# Mutating a nanobody against a Chloroflexota ABM domain protein

The target is an ABM domain-containing protein from a Chloroflexota bacterium, and the sequence used may be a single domain of it. The site is a helical surface that mixes hydrophobic and charged side chains. The binder is a 122-residue nanobody, numbered sequentially rather than by an antibody scheme. All structures here are modeled, so every effect on binding is a prediction, not a measurement.

Target sequence: MHARVTQFQVDSRDIDLDIAQGVFERLVVPEMRKQMGYEGSYLLRTQDGKGLLVALWESEDAAVSSEHNGFYAEQLGKLLPLLGRNPSERQSYDVTFADHPVPVA

Starting nanobody: QVQLQESGGGLVQAGGSLRLSCAVSGSLSSIEIMDWYRQAPGKQRELVASLDKDGGTKYADSVKGRFTITRDNAKNTVYLQMNSLKPEDTAVYYCHALKLDKASGGAVLPYWGQGTQVTVSS

The two are predicted to dock like this:
């Protein structure tokens, strides 16, 4: 399992991060679910406008393919006016350990 | 360039009903989502109901089962039917649209109405 970690920081006074998150949830995530090897996402935020998107992929090849086929650029384009700038950093990680408690049904 | 105008707000007793309307004009192509938000005095604005272009709906837990979002494409109007109203529903209600703008390379742009007041008396 492979993680693509995207970091962004915006001035929360000038940008409505709740609207940007709504675009991600409603217009980006459905398209991510269509990408081969997509395994889920975590969106983390602080009160001072920092954000961290952890996108999980079945393999490094699946993650790299989604960047090189234009998919990532298309989804980022949806969010740029709401974020005001490009993400500050993107990095790749191998997921070497994960612990997920069994969901209560 | 999308214009949104809300109407149908007012004063209603608890347990009553109201229907809000949002008339949509301007460049209507590529509107992906129509929403209703609300903001009570001193509180953050919250999403109430959402309708996507394919007819999918989403509701805040606090209104689920009481509120219904619908669209009339012939009139370019989105409705919020609000039943079993509670004093906690008192707020300014805002129509909101998310439009995919091909001219800016596929950016998603938000548009807001000016709001309509809903007051629910106990």
């Amino acid at each position: 399992m492979h993680a693509r970690v995207t970091q962004f920081q915006v001035d929360s006074r000038d940008i409505d991060l709740d609207i940007a998150q709504g675009v991600f949830e409603r217009l980006v995530v459905p398209e991510m679910r269509k990408q081969m090897g997509y395994e889920g996402s975590y969106l983390l935020r602080t009160q001072d406008g920092k954000g961290l998107l952890v996108a999980l992929w079945e393999s490094e090849d699946a993650a790299v393919s989604s960047e090189h086929n234009g998919f990532y650029a298309e989804q980022l384009g949806k969010l740029l006016p709401l974020l005001g700038r490009n993400p500050s950093e993107r990095q790749s990680y191998d997921v070497t350990f994960a612990d997920h408690p069994v969901p209560v049904a | 360039q999308v214009q949104l105008q809300e109407s149908g707000g007012g004063l209603v007793q608890a347990g009553g009903s109201l229907r809000l309307s949002c008339a949509v004009s301007g460049s209507l192509s590529s509107i992906e989502i129509m929403d209703w938000y609300r903001q009570a005095p001193g509180k953050q604005r919250e999403l109430v109901a959402s309708l996507d272009k394919d007819g999918g709906t989403k509701y805040a837990d606090s209104v689920k089962g009481r509120f219904t979002i619908t669209r009339d494409n012939a009139k370019n109007t989105v409705y919020l039917q609000m039943n079993s109203l509670k004093p906690e529903d008192t707020a300014v209600y805002y129509c909101h649209a998310l439009k995919l703008d091909k001219a800016s390379g596929g950016a998603v742009l938000p548009y807001w109405g000016q709001g309509t007041q809903v007051t629910v008396s106990s």

At the start, the binder's CDR1 and CDR2 meet target Arg26 and Leu27, while CDR3 lies across target Val23, Leu27, Lys78, Pro81 and Leu82. In the framework, binder Trp112 rests on target Ile19, and binder Arg45 pairs with target Asp16. Each trial mutates the best design so far, called the parent.

## Trial 1: V108M

Binder Val108, in CDR3, packs against target Val23, Leu27 and Lys78 and shares a backbone-to-backbone hydrogen bond with Lys78. In the prediction, V108M appears to impair binding, and the variant has no reliable placement on the target. Methionine is hydrophobic too, but it is longer and lacks valine's beta branch, so shape probably matters here as well.

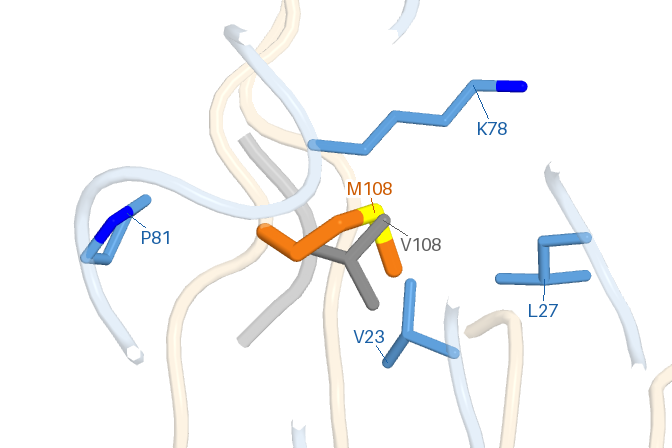
V108M beside target Val23, Leu27, Lys78 and Pro81, with the old side chain in gray, the new one in orange and target residues in blue. In every panel, a dashed line is a polar contact in that particular model; the description keeps to bonds found in a majority of the models.

## Trial 2: I33F/L98Y/A107I

Binder Ile33, in CDR1, contacts target Arg26 and Leu27. In CDR3, Leu98 sits on target Val23 and Ala107 on target Pro81. The predicted affinity of I33F/L98Y/A107I comes out behind the parent's, with no dependable bound structure. All three side chains grow, which may crowd the interface, but their effects cannot be separated.

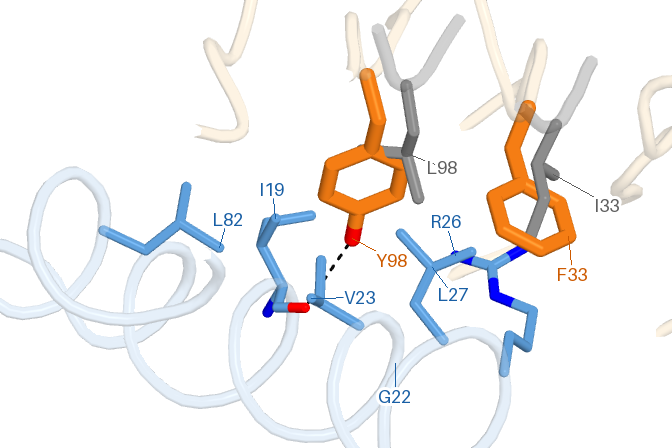
L98Y and I33F near target Ile19, Val23, Arg26, Leu27 and Leu82.

## Trial 3: I33G/G106P/V108L

Binder Ile33 and Val108 both lean on target Leu27, while Gly106, in CDR3, only grazes target Gly77 and Lys78. The model says I33G/G106P/V108L weakens the interface, and it leaves the docking uncertain. Losing a side chain at 33, stiffening the loop at 106 and moving the branch at 108 could each contribute.

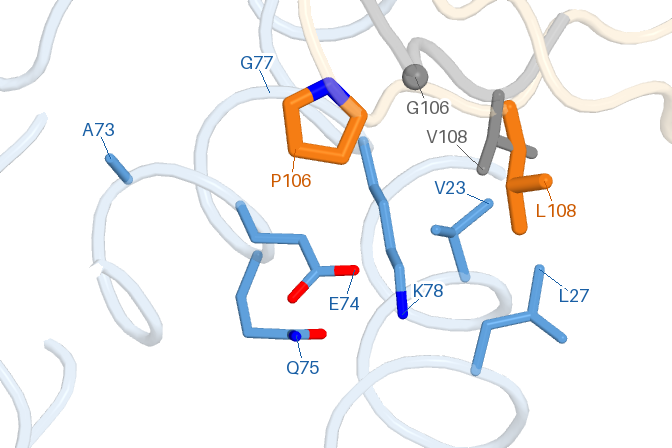
V108L and G106P overlaid on the parent's pose, near target Val23, Leu27, Gly77 and Lys78.

## Trial 4: G106Q/A107G/V108D

Binder residues 106 to 108 run past target Gly77, Lys78 and Pro81, with Val108 reaching Val23 and Leu27. Given G106Q/A107G/V108D, the nanobody is predicted to bind worse, and no convincing complex emerges. Placing aspartate against hydrophobic side chains is a plausible cost, although this trial does not isolate it.

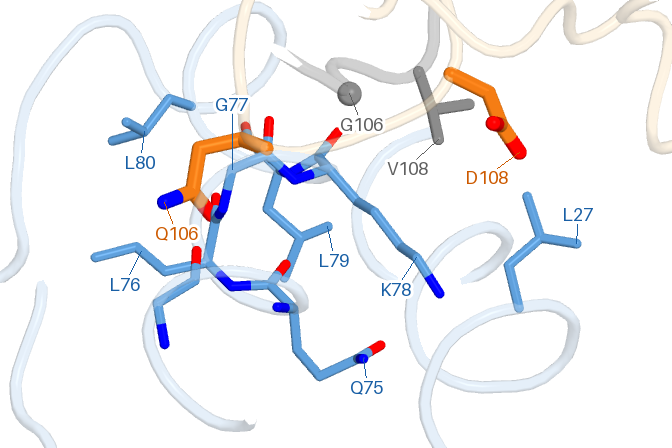
V108D and G106Q overlaid on the parent's pose, near target Leu27, Gly77 and Lys78.

## Trial 5: I33P

Binder Ile33 lies against target Arg26 and Leu27. I33P appears to impair modeled binding, and the nanobody's position becomes uncertain. Proline offers less reach, removes a backbone NH and restricts the chain, so it may disturb both the packing and the shape of CDR1.

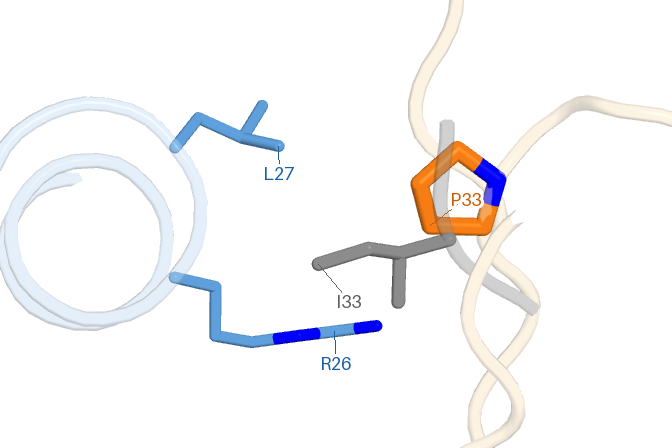
I33P beside target Arg26 and Leu27.

## Trial 6: I33L/L98V/G106I

Binder Ile33 covers target Arg26 and Leu27, Leu98 covers Val23, and Gly106 brushes Gly77 and Lys78. Set against the parent, the computed affinity of I33L/L98V/G106I falls behind, without a trustworthy binding mode. Two mutations are conservative and the third adds bulk at a glycine, but any of them could be responsible.

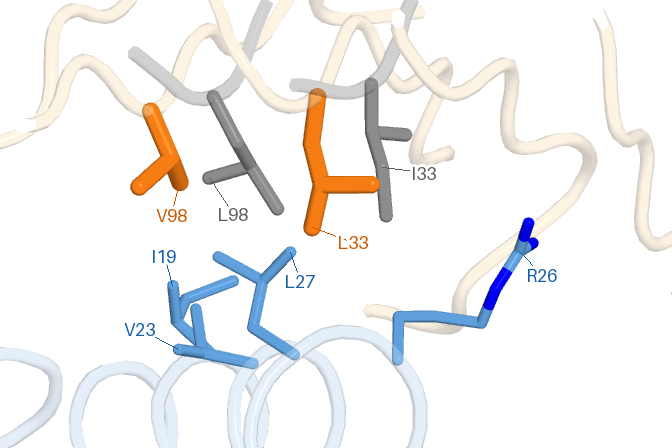
I33L and L98V near target Ile19, Val23, Arg26 and Leu27.

## Trial 7: V108I

Binder Val108 nestles among target Val23, Leu27 and Lys78. The model says V108I leaves the interface about as strong as before, and the parent stays. Ile108 keeps the same packing partners and the backbone hydrogen bond to Lys78. Unlike methionine, isoleucine retains the beta branch, which likely preserves both the fit and the local backbone shape.

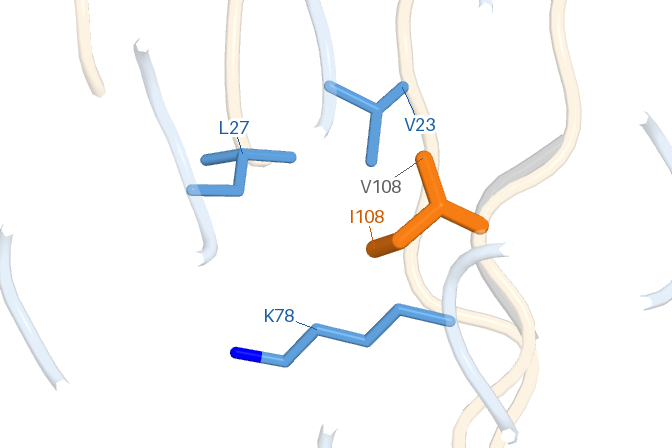
V108I among target Val23, Leu27 and Lys78.

## Trial 8: G106I

Binder Gly106 makes only glancing contact with target Gly77 and Lys78. With G106I alone, the nanobody is expected to bind worse, and the model cannot seat it reliably. The loop may need glycine's backbone freedom or have little room for a side chain. This mutation could be enough to account for trial 6.

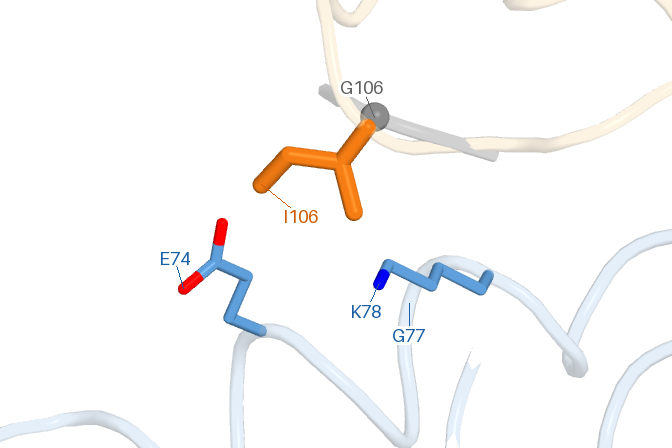
G106I near target Glu74, Gly77 and Lys78.

## Trial 9: I33T/D35Q/V108I

In CDR1, binder Ile33 packs on target Arg26 and Leu27, and Asp35 forms a salt bridge with Arg26. Val108 meets target Val23, Leu27 and Lys78. I33T/D35Q/V108I appears to reduce predicted binding and yields no well-defined complex. Since V108I is tolerated alone, suspicion falls on the CDR1 pair, which makes position 33 more polar and removes the charge at 35.

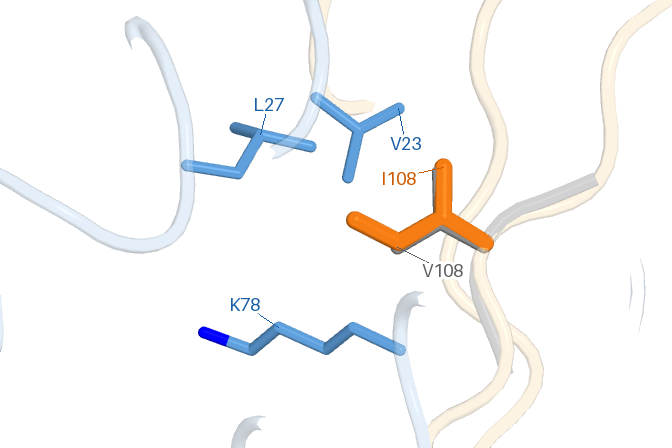
V108I overlaid on the parent's pose, with target Val23, Leu27 and Lys78.

## Trial 10: D35W

Binder Asp35 supplies a negative partner for target Arg26. The predicted affinity of D35W comes out below the parent's, and its orientation on the target is unresolved. Tryptophan can stack with arginine, but here it likely costs the salt bridge while forcing a large ring into a small residue's place.

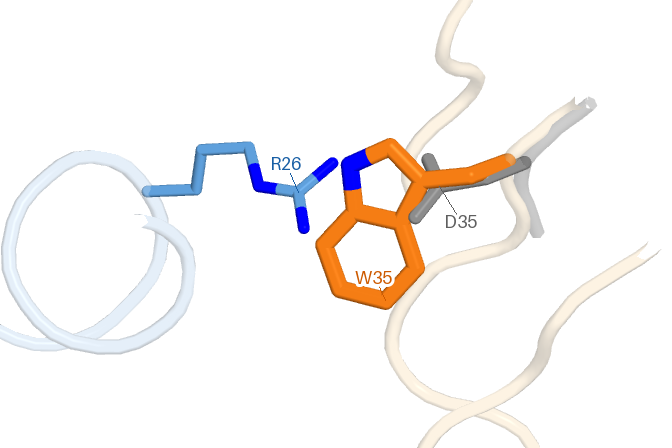
D35W overlaid on the parent's pose, beside target Arg26.

## Trial 11: S50D

Binder Ser50, in CDR2, hydrogen-bonds to target Arg26. The model says S50D weakens the interface and offers no firm bound arrangement. An acid near arginine sounds attractive, but binder Asp35 already pairs with it. A second, larger charged group in serine's place may crowd the spot or repel Asp35.

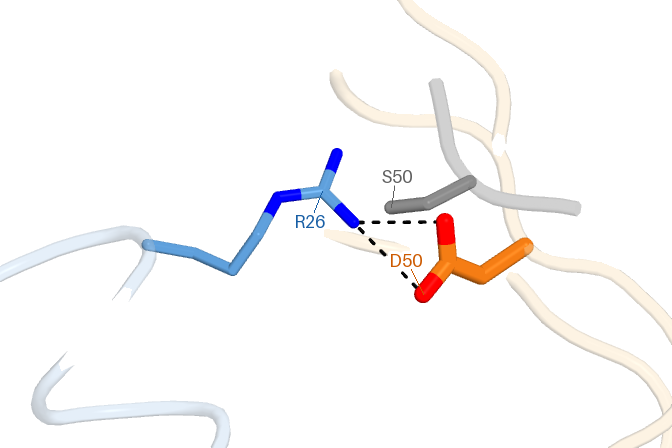
S50D beside target Arg26.

## Trial 12: A107G

The methyl group of binder Ala107 rests on target Pro81. Given A107G, the nanobody is predicted to bind better, and this variant becomes the parent. Gly107 only skims target Gly77, Lys78 and Pro81, so added packing does not explain the gain. Glycine may let CDR3 settle more comfortably. In trial 4, the accompanying mutations presumably masked this benefit.

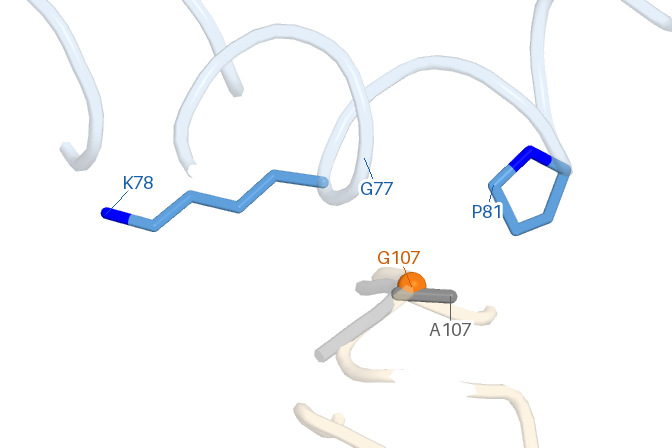
A107G near target Gly77, Lys78 and Pro81.

## Trial 13: S50G

Binder Ser50 still holds its hydrogen bond to target Arg26. S50G appears to improve modeled binding and is carried forward with A107G. Gly50 hardly contacts Arg26, but binder Tyr37 now packs on target Ile19. Binder Lys58 also packs against Arg26, despite bringing like charges close. Together with S50D, this suggests that free space at position 50 is worth more than a polar partner.

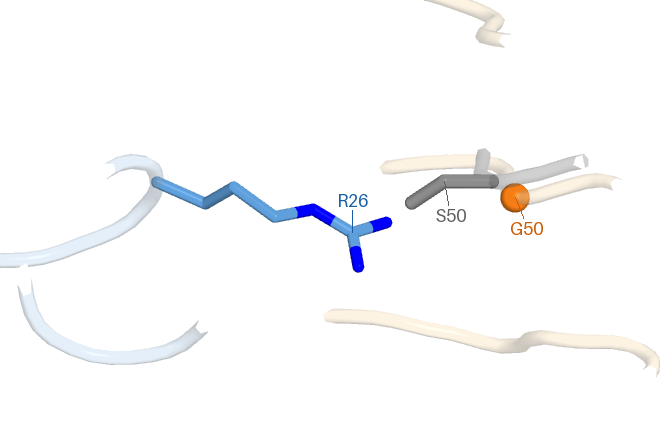
S50G beside target Arg26.

## Trial 14: G106Q

Binder Gly106 sits at the fringe of target Gly77 and Lys78. The computed affinity of G106Q trails the parent's. Gln106 touches those residues just as lightly, and binder Lys58 loses contact with target Arg26. Both a polar and a hydrophobic replacement have now fared worse, which suggests that the loop prefers glycine itself.

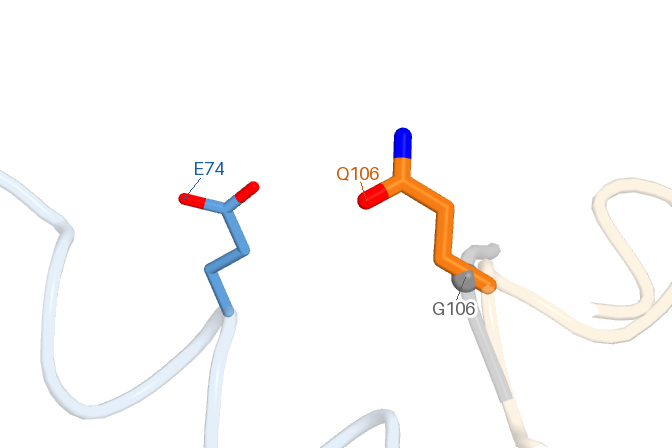
G106Q near target Glu74.

## Trial 15: P110E

Binder Pro110, in CDR3, packs on target Leu82. The model says P110E weakens the interface. Glu110 contacts target Ile19 instead, and binder Leu100 gains packing on target Lys78. Meanwhile, binder Arg45 loses its salt bridge to target Asp16, and Lys58 leaves Arg26. A flexible acid is probably a poor substitute for a rigid, nonpolar ring on this hydrophobic patch.

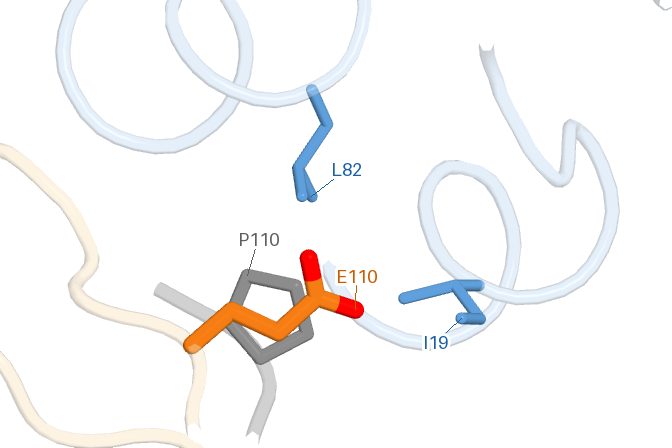
P110E with target Ile19 and Leu82.

## Trial 16: E32H

Binder Glu32, in CDR1, lies against target Leu27. With E32H, the nanobody is expected to bind worse. His32 scarcely reaches Leu27, and a new salt bridge between binder Asp52 and target Arg26 does not make up the difference. Glutamate's flexible carbon chain may suit the leucine better than a polar ring does.

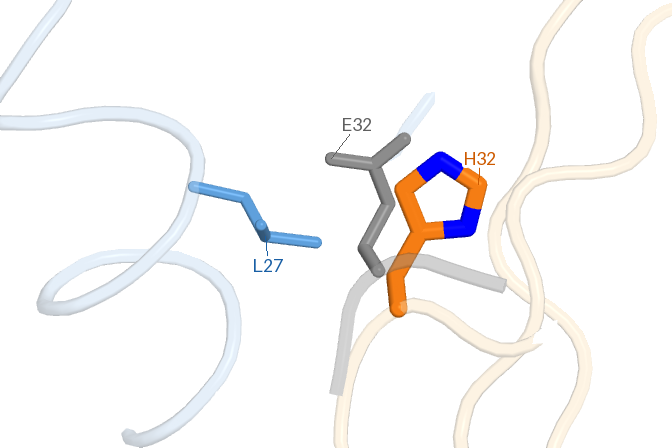
E32H beside target Leu27.

## Trial 17: G107D

Binder Gly107 passes lightly over target Gly77, Lys78 and Pro81. G107D appears to impair predicted binding severely, leaving no credible docked structure. The nearby lysine does not rescue the acid. With glycine also ahead of alanine, the likely lesson is that this position needs minimal bulk or a flexible backbone.

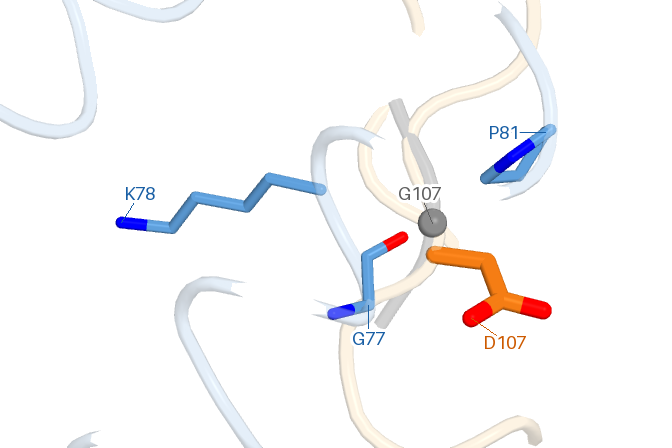
G107D near target Gly77, Lys78 and Pro81.

## Trial 18: D52T/G56S/L100Q

Binder Asp52 and Gly56, in CDR2, have no consistent target contact, and Leu100, in CDR3, just brushes target Lys78. The predicted affinity of D52T/G56S/L100Q comes out ahead of the parent's, and all three mutations are kept.

Thr52 packs on target Arg26, Ser56 stays off the target, and Gln100 still only grazes Lys78. Binder Leu98 gains target Ile19 as Tyr37 loses it. The salt bridge from binder Arg45 to target Asp16 disappears, as does the like-charge approach of binder Lys58 to Arg26. Better packing and less repulsion may explain the gain, but no single mutation can be credited.

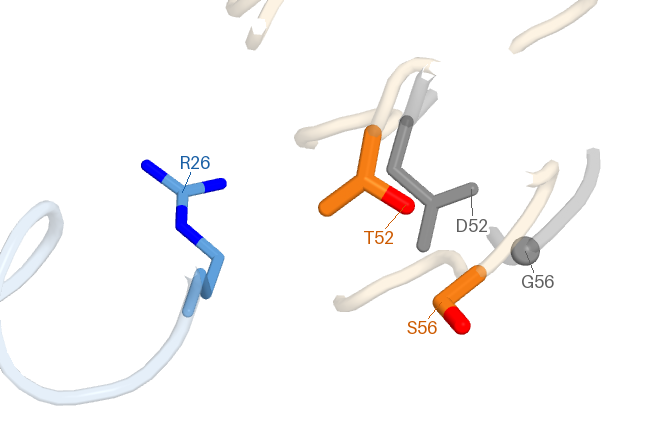
D52T and G56S near target Arg26.

## The best design

The best design carries S50G/D52T/G56S/L100Q/A107G. It is predicted to bind far better than the starting nanobody, although its modeled interface is only moderately certain.

Final nanobody: QVQLQESGGGLVQAGGSLRLSCAVSGSLSSIEIMDWYRQAPGKQRELVAGLTKDGSTKYADSVKGRFTITRDNAKNTVYLQMNSLKPEDTAVYYCHALKQDKASGGGVLPYWGQGTQVTVSS

In this complex, binder Lys58 forms a salt bridge with target Glu25, Tyr37 packs on target Ile15, and His96 joins Leu98 and Trp112 on target Ile19.

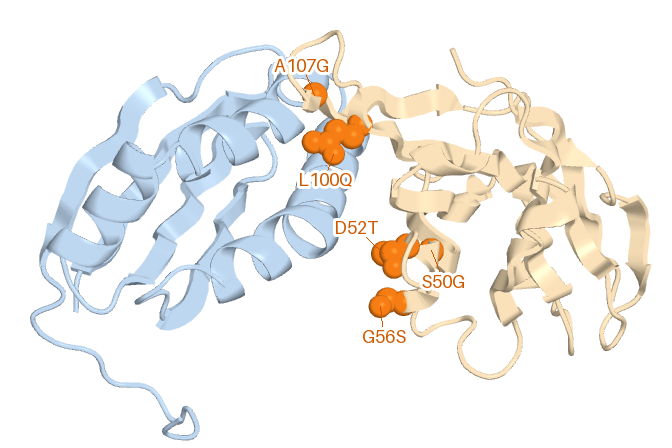
The final complex, with the target in pale blue, the binder in pale orange and side chains that differ from the start as orange spheres.

## What this target wants from a binder

The predictions favor close-fitting, largely nonpolar cover for target Ile19, Val23, Pro81 and Leu82, supplied by binder Leu98, Val108, Leu109, Pro110 and Trp112. Position 108 does best with a beta-branched hydrophobic residue, valine or isoleucine, whose backbone hydrogen-bonds to target Lys78.

Around target Arg26 and Leu27, they favor an acid at binder position 35 and packing from Glu32 and Ile33. Thr52 against Arg26 and Lys58 opposite target Glu25 belong to the best design, though neither is tested alone.

Glycine is the favored residue at binder positions 50, 106 and 107, even at the price of a direct contact. The predictions argue against adding bulk there, against placing acids at 50, 107 or 110, and against proline at 33, tryptophan at 35, histidine at 32 or methionine at 108.